# Working through an antibody interface on an ABM domain

A single histidine stands out at this site. Its ring can stack and hydrogen bond, and around it lie acidic side chains, lysines and a few greasy residues. The target is an ABM domain-containing protein from Thermodesulfobacteriota, and the binder is an antibody Fv, a heavy-chain variable domain paired with a light-chain one. Structures and outcomes alike are computed; no effect described here has been tested in an experiment.

Target sequence: MLILIAKFRTKPERRKQMMEMSRGMLEPSRGEEGCIVYEFLRDPFDPDSFTFYEKWRSRKDLDLHFEMPHFKEFEKTFPDMIDGPESVVAYEVSGESVIA

Starting binder: VH: DVQLQESGPSLVKPSQTLSLTCSVTGDTRLVRGVSWIRKFPGNRLEYMGYVLDSGSTYYNPSLKSRISITRDTSKNQYYLDLNSVTTEDTATYYCANLMLDYWGQGTLVTVSA VL: DIVLTQSPATLSVTPGNSVSLSCRASQSVKNFLHWYQQKSHESPRLLIKYAKTLDSGIPSRFSGSGSGTDFTLSINSVETEDFGMYFCQQFKSEPFTFGGGTKLEIK

The two are predicted to dock like this:
């Protein structure tokens, strides 16, 4: 099981487009067989700071996600809309338990 | 734009290994893994498997003991090996990107004594 | 394996008329279904992505509909270059599978 955290800042003038495109990623990504969680999050105190929080069944399933047509379509314009580098970190987890 | 092209022998004898190469040219960033598909006489298509640039593979269970798909990242080349072929492996073989947006032109492989 | 059943197997049509081709999945593929055209001696050509979205450069006379298990490719006013094989393909679950195809031929 794998947790992916992708963080980036948008150019202010592209914020609306980024939110619309990122919203469009949710349903297709959640429909993928290996997707456990797929969330698009915004910092309430920085309107241009965004996070994708994702959970994948395996590294192979994440690699497959990057080749999906919905991801490739997103990838075409995403670099032009960000301000500075994206941070993408994968955490390989051995397990989880519900605390609350 | 990107181009994929299959190359290899057009005639293979039964019990031998069928070996094909997929060469990717043009905007190679559009292809981060390759799928192999074959079309039998009678127009039936079969998805054979893939290799990702990460090295992850998937093989159709119908072929799992006979198939190997590999890559050479430095050459933008991807390879299909199908062992112990029979006349039932006669087909047109295609390489494509993982989700089948871009296809090679296909190569007919005949398995015959 | 998800089985895709295409019907009819062959469809004879006079150019200018409209047709619909059916693809039925053995279990839900949601909208993870593509449509391809393959003419004689050519590679498959992607027509419709995600059941409904035309690929770039595909004429607007082609359209797709459906979700889940029942899908339709429609060709409004068939032209002579449209004759050939049509395949549906699911990419929801491995192994990815194709339908048996529908041959569109001149009446």
């Amino acid at each position: 099981m794998l947790i992916l955290i992708a963080k980036f800042r948008t150019k202010p003038e592209r914020r609306k487009q980024m939110m619309e495109m990122s919203r469009g990623m949710l349903e297709p990504s959640r429909g993928e067989e290996g997707c456990i969680v797929y969330e698009f999050l915004r910092d309430p105190f920085d309107p241009d700071s965004f996070t994708f929080y994702e959970k994948w069944r395996s590294r192979k399933d994440l690699d497959l996600h990057f080749e999906m047509p919905h991801f490739k379509e997103f990838e075409k314009t995403f670099p032009d809309m960000i301000d500075g580098p994206e941070s993408v970190v994968a955490y390989e987890v051995s397990g989880e338990s519900v605390i609350a | 734009d990107v181009q994929l092209q299959e190359s290899g022998p057009s005639l293979v004898k039964p019990s031998q290994t069928l070996s094909l190469t997929c060469s990717v040219t043009g905007d190679t960033r559009l292809v981060r893994g390759v799928s192999w598909i074959r079309k039998f006489p009678g127009n039936r298509l079969e998805y054979m498997g893939y290799v990702l640039d990460s090295g992850s593979t998937y093989y159709n269970p119908s072929l799992k003991s006979r198939i190997s798909i590999t890559r050479d990242t430095s050459k933008n080349q991807y390879y299909l090996d199908l062992n112990s072929v029979t006349t039932e492996d006669t087909a047109t073989y295609y390489c494509a990107n993982l989700m089948l947006d871009y296809w090679g032109q296909g190569t007919l492989v005949t398995v015959s004594a | 394996d998800i089985v895709l059943t295409q019907s009819p197997a062959t469809l004879s049509v006079t150019p200018g008329n409209s047709v619909s081709l059916s693809c039925r999945a053995s279990q839900s593929v949601k909208n993870f279904l593509h449509w391809y055209q393959q003419k004689s001696h050519e590679s498959p050509r992607l027509l419709i992505k995600y059941a409904k979205t035309l690929d770039s450069g595909i004429p607007s006379r082609f359209s797709g509909s459906g979700s889940g298990t029942d899908f339709t490719l429609s060709i409004n006013s068939v032209e002579t270059e449209d004759f050939g094989m049509y395949f549906c393909q699911q990419f929801k679950s491995e192994p990815f599978t194709f339908g048996g195809g529908t041959k569109l031929e001149i009446k």

Residues are numbered sequentially along each chain, not by an antibody scheme. The histidine is target His70. In the starting model, light-chain Tyr50 packs against it and Pro69, while heavy-chain residues cover the helix carrying Asp63, Leu64 and Glu67. Each mutant below is made from the best design so far, and a change is carried forward only if the mutant is predicted to be better.

## 1. Light-chain Y50F + K92Y

Do light-chain Y50F and K92Y together make the binder–target association less stable?

Prediction: Yes, much less stable. The starting design remains the best so far. In it, light-chain Tyr50 packs on target Pro69 and His70 and hydrogen bonds to both the backbone and the side chain of His70. Light-chain Lys92 hydrogen bonds to the backbone of Gly31. The model places neither replacement reliably. Phe keeps the aromatic ring but loses the hydroxyl, which may matter beside His70; since the two changes came together, neither can be given the blame.

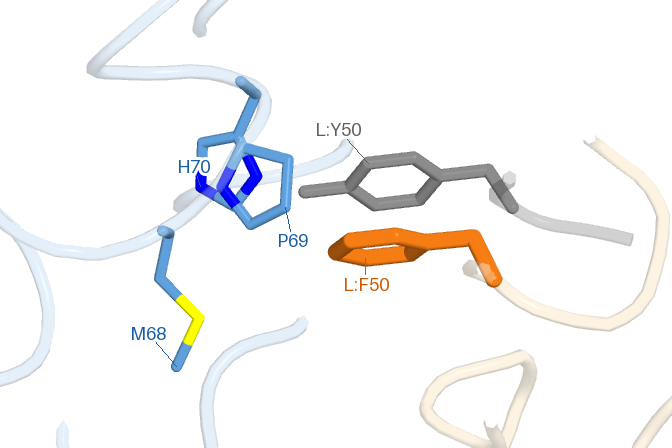
Light-chain Y50F near target Met68, Pro69 and His70, with the old side chain in gray, the new one in orange and the target's residues in blue. Here and below, any dashes link polar atoms that lie close in one sampled model; some don't hold up in repeat predictions, and the text doesn't count them.

## 2. Heavy-chain R32Y

Does the binder bind the target better with heavy-chain R32Y?

Prediction: No, worse. The starting design still stands. Its heavy-chain Arg32 hydrogen bonds to the backbone of target Phe66, packs on Glu67 and forms salt bridges with Glu67 and Glu75. Tyr32 packs on Phe66 and Glu67, and its backbone hydrogen bonds to Glu67. Contact survives, then, but a neutral side chain cannot form salt bridges with two acidic residues, which probably accounts for the loss.

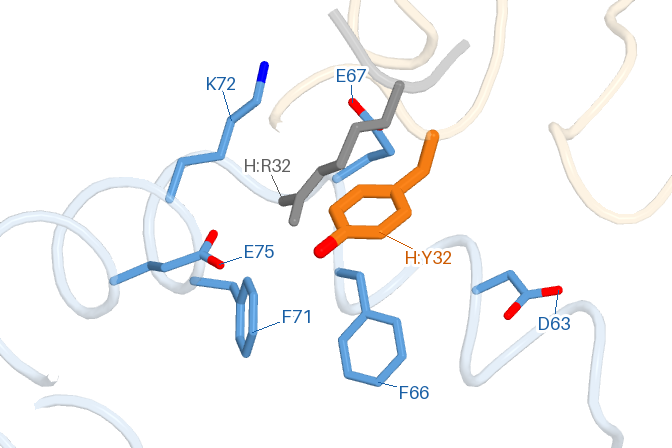
Heavy-chain R32Y near target Asp63, Phe66, Glu67, Phe71, Lys72 and Glu75.

## 3. Light-chain E94N

Does light-chain E94N leave the binding affinity of the binder intact?

Prediction: No, affinity drops sharply. The change is dropped. Light-chain Glu94 forms a salt bridge with target Lys60 in the best design so far, whereas Asn94 has no placement the model trusts. Asn is polar but uncharged, so the likeliest reason is that Lys60 loses its opposite charge.

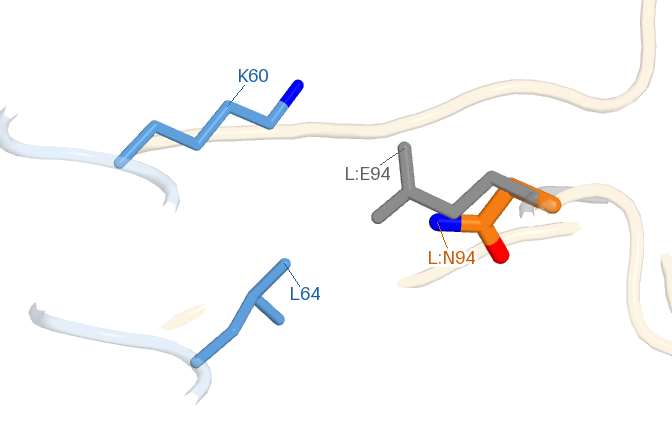
Light-chain E94N near target Lys60 and Leu64.

## 4. Light-chain F91I

Is the light-chain F91I mutant worse at binding than the best design so far?

Prediction: No, they're comparable. With no gain, Phe91 stays. It packs on target Met68, while Ile91 makes only marginal contact there. Both side chains are hydrophobic, which may be enough for this spot; the aromatic ring does not seem essential.

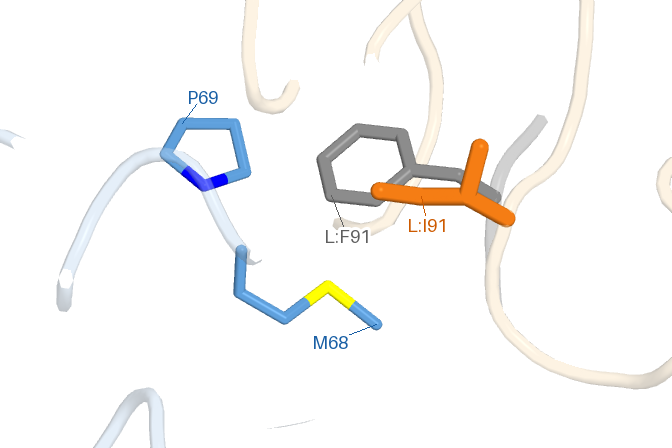
Light-chain F91I near target Met68 and Pro69.

## 5. Heavy-chain D53Y

Is the heavy-chain D53Y mutant a weaker or stronger partner for the target?

Prediction: Stronger, it appears. This mutant becomes the best design so far. Heavy-chain Asp53 has no lasting contact with the target; Tyr53 hydrogen bonds to target Glu67 through its backbone. Nearby, heavy-chain Tyr50 gains a hydrogen bond to Lys60, Leu52 packs on Leu64 and Ser54 packs on Asp63. There is a cost: heavy-chain Arg32 loses its packing on Glu67 and its salt bridge with Glu75. Taking a negative charge away from the neighborhood of acidic Glu67 is a plausible source of the benefit.

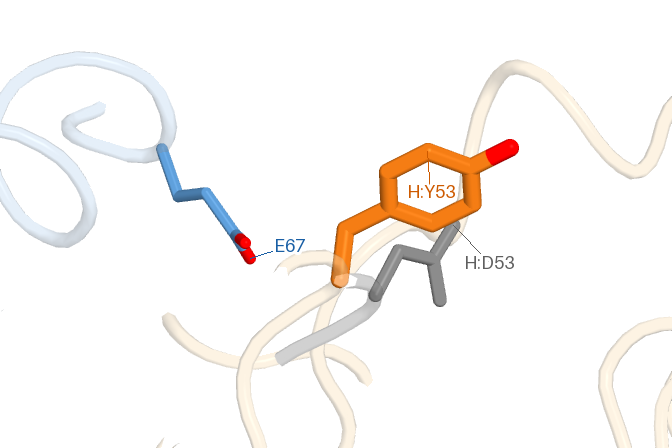
Heavy-chain D53Y near target Glu67.

## 6. Heavy-chain Y58F

Does heavy-chain Y58F make the association less stable?

Prediction: No, stability is about the same. The D53Y design stays in place. Tyr58 and Phe58 both only graze target Lys60, so the hydroxyl removed here probably does little work. The hydrogen bond from heavy-chain Tyr50 to Lys60 also disappears, with no visible penalty in the predicted outcome.

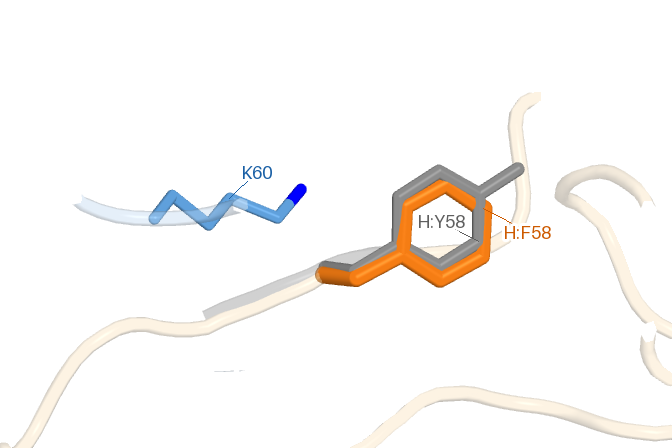
Heavy-chain Y58F near target Lys60.

## 7. Heavy-chain Y53L + light-chain E94G

Does the binder bind the target better with heavy-chain Y53L and light-chain E94G?

Prediction: No, much worse. Neither change is kept. Before them, the backbone of heavy-chain Tyr53 hydrogen bonds to target Glu67, and light-chain Glu94 forms a salt bridge with Lys60. Afterwards the model cannot settle either new residue. Gly has no side chain to pair with Lys60, and E94N alone was also predicted to be far worse, so the missing charge is a reasonable suspect. What Y53L contributes remains unknown.

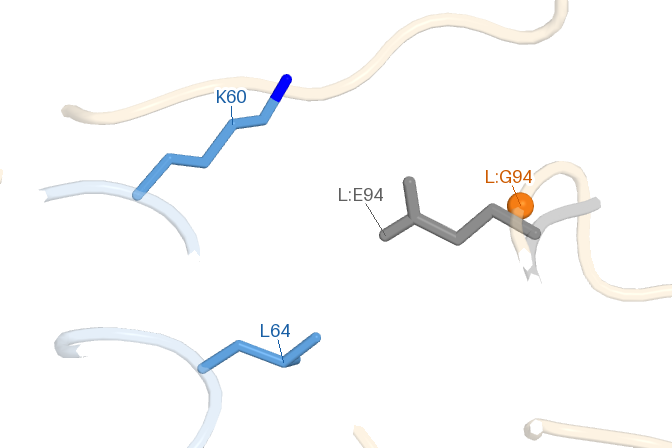
Light-chain E94G near target Lys60 and Leu64.

## 8. Heavy-chain R32K

Does heavy-chain R32K leave the binding affinity of the binder intact?

Prediction: Yes, affinity is about intact. Arg32 is retained. In the best design so far it touches target Phe66 and Glu67 only lightly, and Lys32 touches Glu67 just as lightly. Lys keeps the positive charge that R32Y gave up, which may explain why this swap is tolerated.

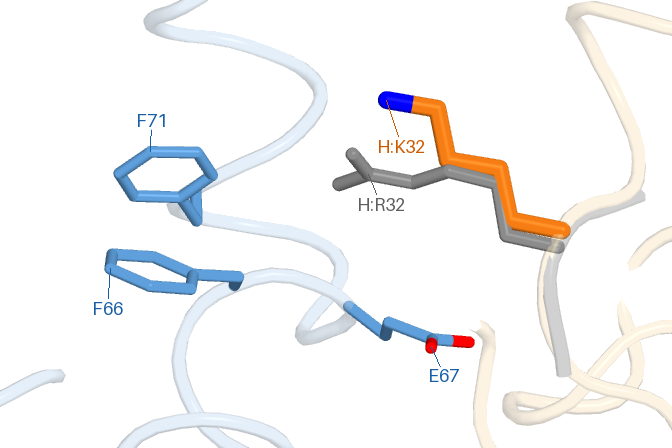
Heavy-chain R32K near target Phe66, Glu67 and Phe71.

## 9. Heavy-chain D101E

Is the heavy-chain D101E mutant worse at binding than the best design so far?

Prediction: No, it's better. It becomes the best design so far. Heavy-chain Asp101 bridged target Lys72 in the starting model but has no steady partner in the design changed here. Glu101 packs on Pro69 and forms a salt bridge with Lys72. Elsewhere in the heavy chain, Met99 now packs on Leu64, the backbone of Thr57 hydrogen bonds to Lys60, and Tyr50 trades its hydrogen bond to Lys60 for packing. Glu has the same charge as Asp on a longer side chain, which probably helps it engage Lys72.

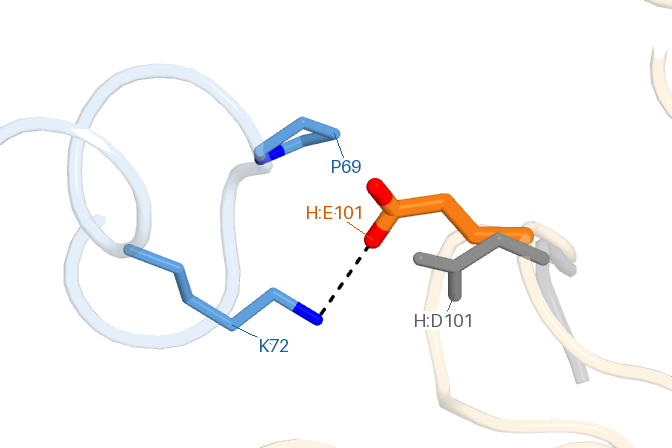
Heavy-chain D101E near target Pro69 and Lys72.

## 10. Heavy-chain L98V + light-chain S93K

Is the mutant with heavy-chain L98V and light-chain S93K a weaker or stronger partner for the target?

Prediction: Stronger, it appears. Both changes are carried forward together. Heavy-chain Leu98 packs on target Glu67, and so does Val98. Light-chain Ser93 hydrogen bonds to Glu33, while Lys93 makes only slight contact with it. These contacts do not explain the gain. A positive charge near acidic Glu33 might help, but the pair was never separated, so the credit cannot be assigned.

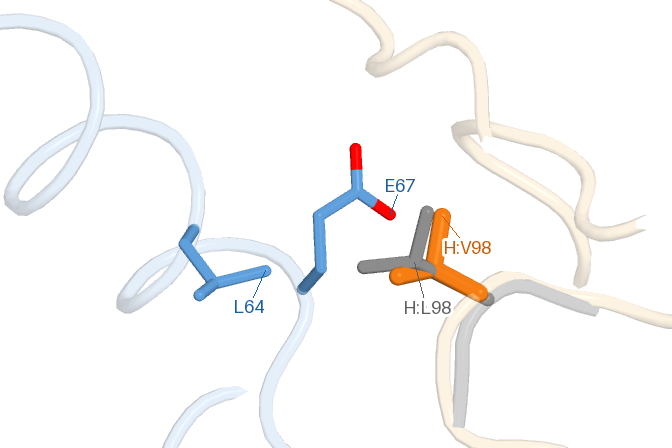
Heavy-chain L98V near target Leu64 and Glu67.

## 11. Heavy-chain V98K

Does heavy-chain V98K make the association less stable?

Prediction: Yes, much less stable. Val98 stays. It packs on target Glu67, but Lys98 finds no dependable position in the model. An opposite charge near Glu67 might look attractive, yet it does not rescue this mutant. The position probably suits a compact hydrophobic side chain better than a long charged one.

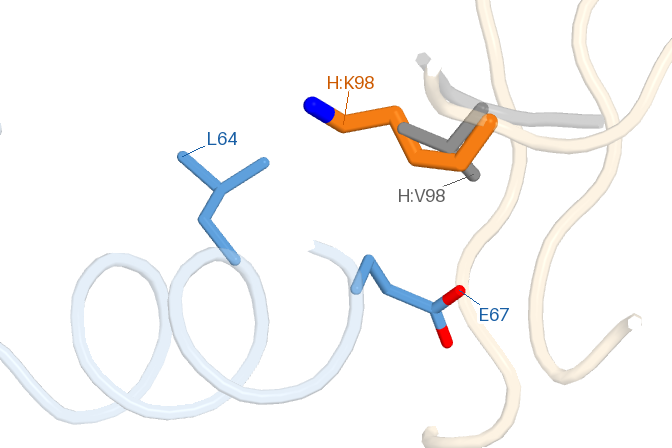
Heavy-chain V98K near target Leu64 and Glu67.

## 12. Heavy-chain Y102F

Does the binder bind the target better with heavy-chain Y102F?

Prediction: No, about the same. Tyr102 is kept. It brushes target Lys72, and Phe102 has no lasting contact at all. So little is at stake at this position that losing the hydroxyl probably costs almost nothing.

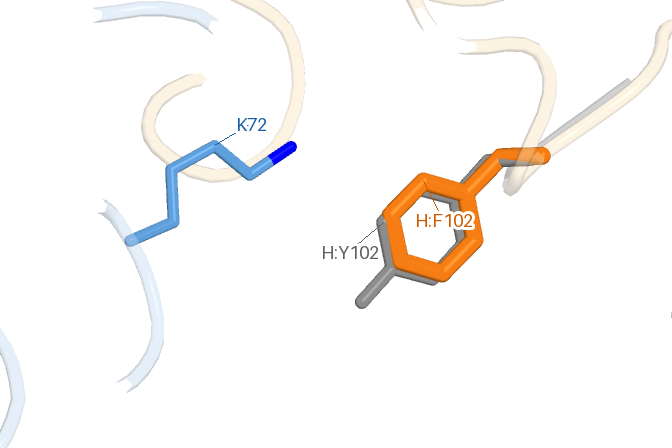
Heavy-chain Y102F near target Lys72.

## 13. Heavy-chain L30N

Does heavy-chain L30N leave the binding affinity of the binder intact?

Prediction: Yes, affinity is about intact. The best design so far keeps Leu30. With either residue, the backbone at position 30 hydrogen bonds to target Lys72. Because that bond does not come from the side chain, exchanging a hydrophobic one for a polar one probably matters little.

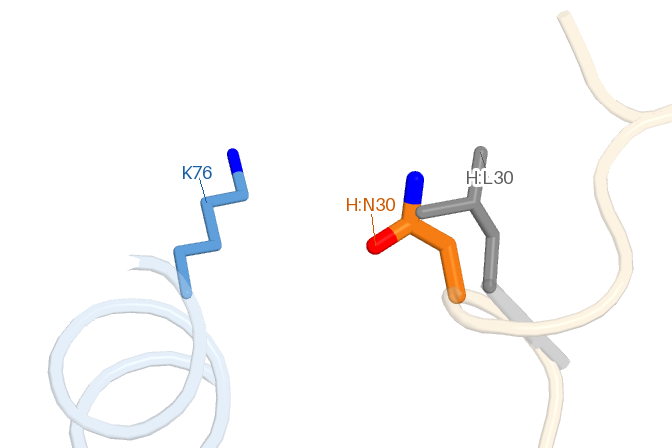
Heavy-chain L30N near target Lys76.

## 14. Heavy-chain L52K + N97Y

Is the mutant with heavy-chain L52K and N97Y worse at binding than the best design so far?

Prediction: Yes, much worse. Both changes are discarded. Heavy-chain Leu52 packs on target Asp63, Leu64 and Glu67. Lys52 packs on Asp63 and Glu67 and hydrogen bonds to the backbone of Asp63, but no longer packs on Leu64. At position 97, Asn and Tyr alike barely reach Lys72. Around them, the backbones of heavy-chain Gly33 and Tyr53 lose hydrogen bonds to Glu67, and Ser54 loses one to Asp63. New packing by heavy-chain Met99 on Glu67 and light-chain Phe32 on Met68 does not compensate. Replacing a hydrophobic side chain beside Leu64 with a charged one may be part of the trouble, though N97Y was not tested apart.

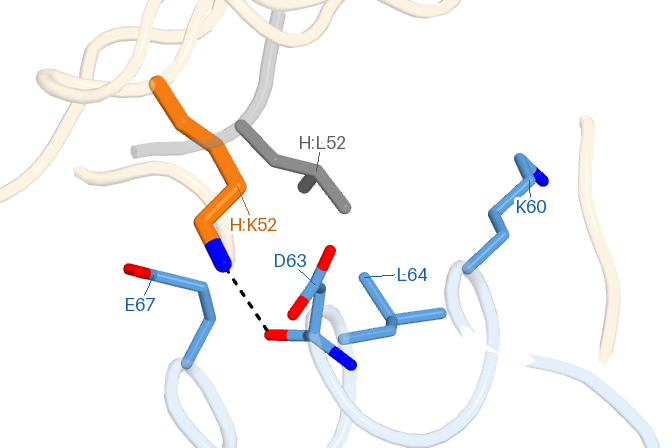
Heavy-chain L52K near target Lys60, Asp63, Leu64 and Glu67.

## 15. Heavy-chain Y50H

Is the heavy-chain Y50H mutant a weaker or stronger partner for the target?

Prediction: Apparently neither. Tyr50 remains. It packs on target Leu64, and His50 makes only faint contact there. Both side chains are aromatic, but the weaker contact suggests simply that this packing contributes little.

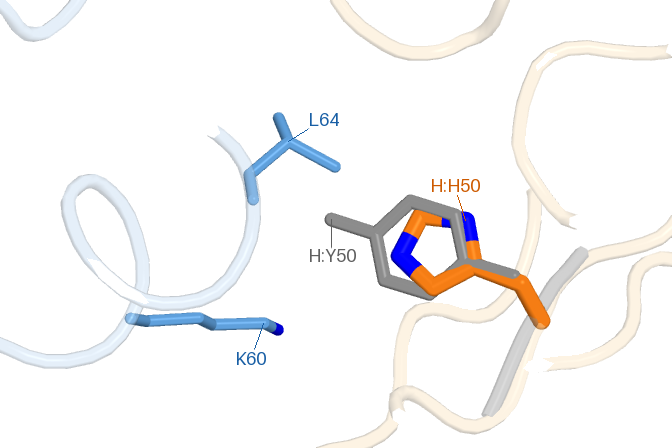
Heavy-chain Y50H near target Lys60 and Leu64.

## 16. Heavy-chain Y53R

Does heavy-chain Y53R make the association less stable?

Prediction: No, stability is about the same. Tyr53 is kept. Tyr and Arg both leave the backbone hydrogen bond to target Glu67 in place, which probably explains the similar result. Neither carries the negative charge of the original Asp.

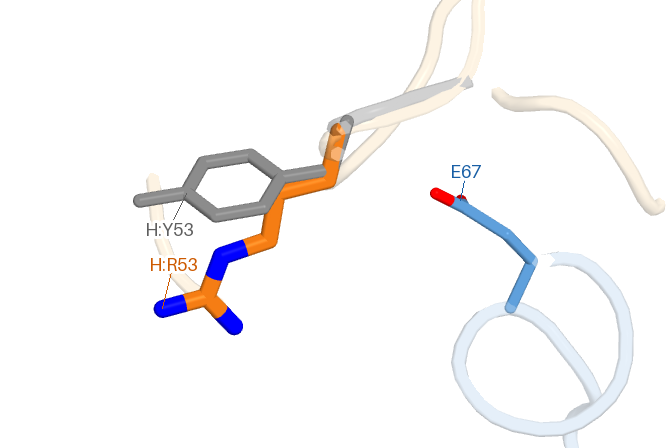
Heavy-chain Y53R near target Glu67.

## The design that emerges

The best design overall combines heavy-chain D53Y, L98V and D101E with light-chain S93K. It is predicted to bind far better than the starting design, and its modelled interface is confident.

Final binder: VH: DVQLQESGPSLVKPSQTLSLTCSVTGDTRLVRGVSWIRKFPGNRLEYMGYVLYSGSTYYNPSLKSRISITRDTSKNQYYLDLNSVTTEDTATYYCANVMLEYWGQGTLVTVSA VL: DIVLTQSPATLSVTPGNSVSLSCRASQSVKNFLHWYQQKSHESPRLLIKYAKTLDSGIPSRFSGSGSGTDFTLSINSVETEDFGMYFCQQFKKEPFTFGGGTKLEIK

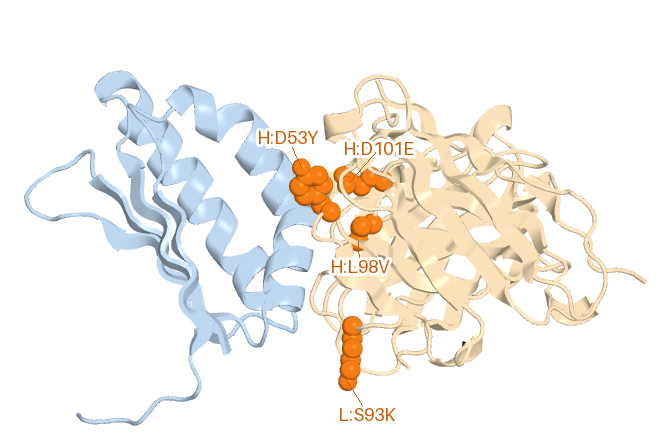
The whole final complex, with the target in pale blue, the binder in pale orange and the side chains that differ from the start as orange spheres.

## What this target wants from a binder

The predictions favor matching charge to charge around a small hydrophobic center. Light-chain position 94 should be acidic to meet target Lys60: Asn alone, and Gly alongside another change, both go with a large predicted loss. Heavy-chain position 101 favors Glu, which reaches Lys72 and Pro69. Heavy-chain position 32 favors a positive charge near Glu67; Lys serves about as well as Arg, while Tyr is predicted to be worse.

Heavy-chain position 98 suits a hydrophobic side chain such as Leu or Val, and Lys should be avoided. Position 52 probably wants a hydrophobic residue against Leu64 too, though its only test included a second change. At position 53, Tyr is predicted to improve on Asp, and Arg does about as well as Tyr; Leu is unresolved.

Light-chain Tyr50 is worth keeping for its packing and hydrogen bonds at His70, and Lys92 for its bond to Gly31, although the two were only changed together. Light-chain Lys93 belongs to a favorable pair, but its own share is unknown.

Light-chain position 91 and heavy-chain positions 30, 50, 58 and 102 tolerate the substitutions tried, so they offer room for other design goals. The main things to avoid are losing the acidic partner of Lys60 and putting Lys at heavy-chain position 98.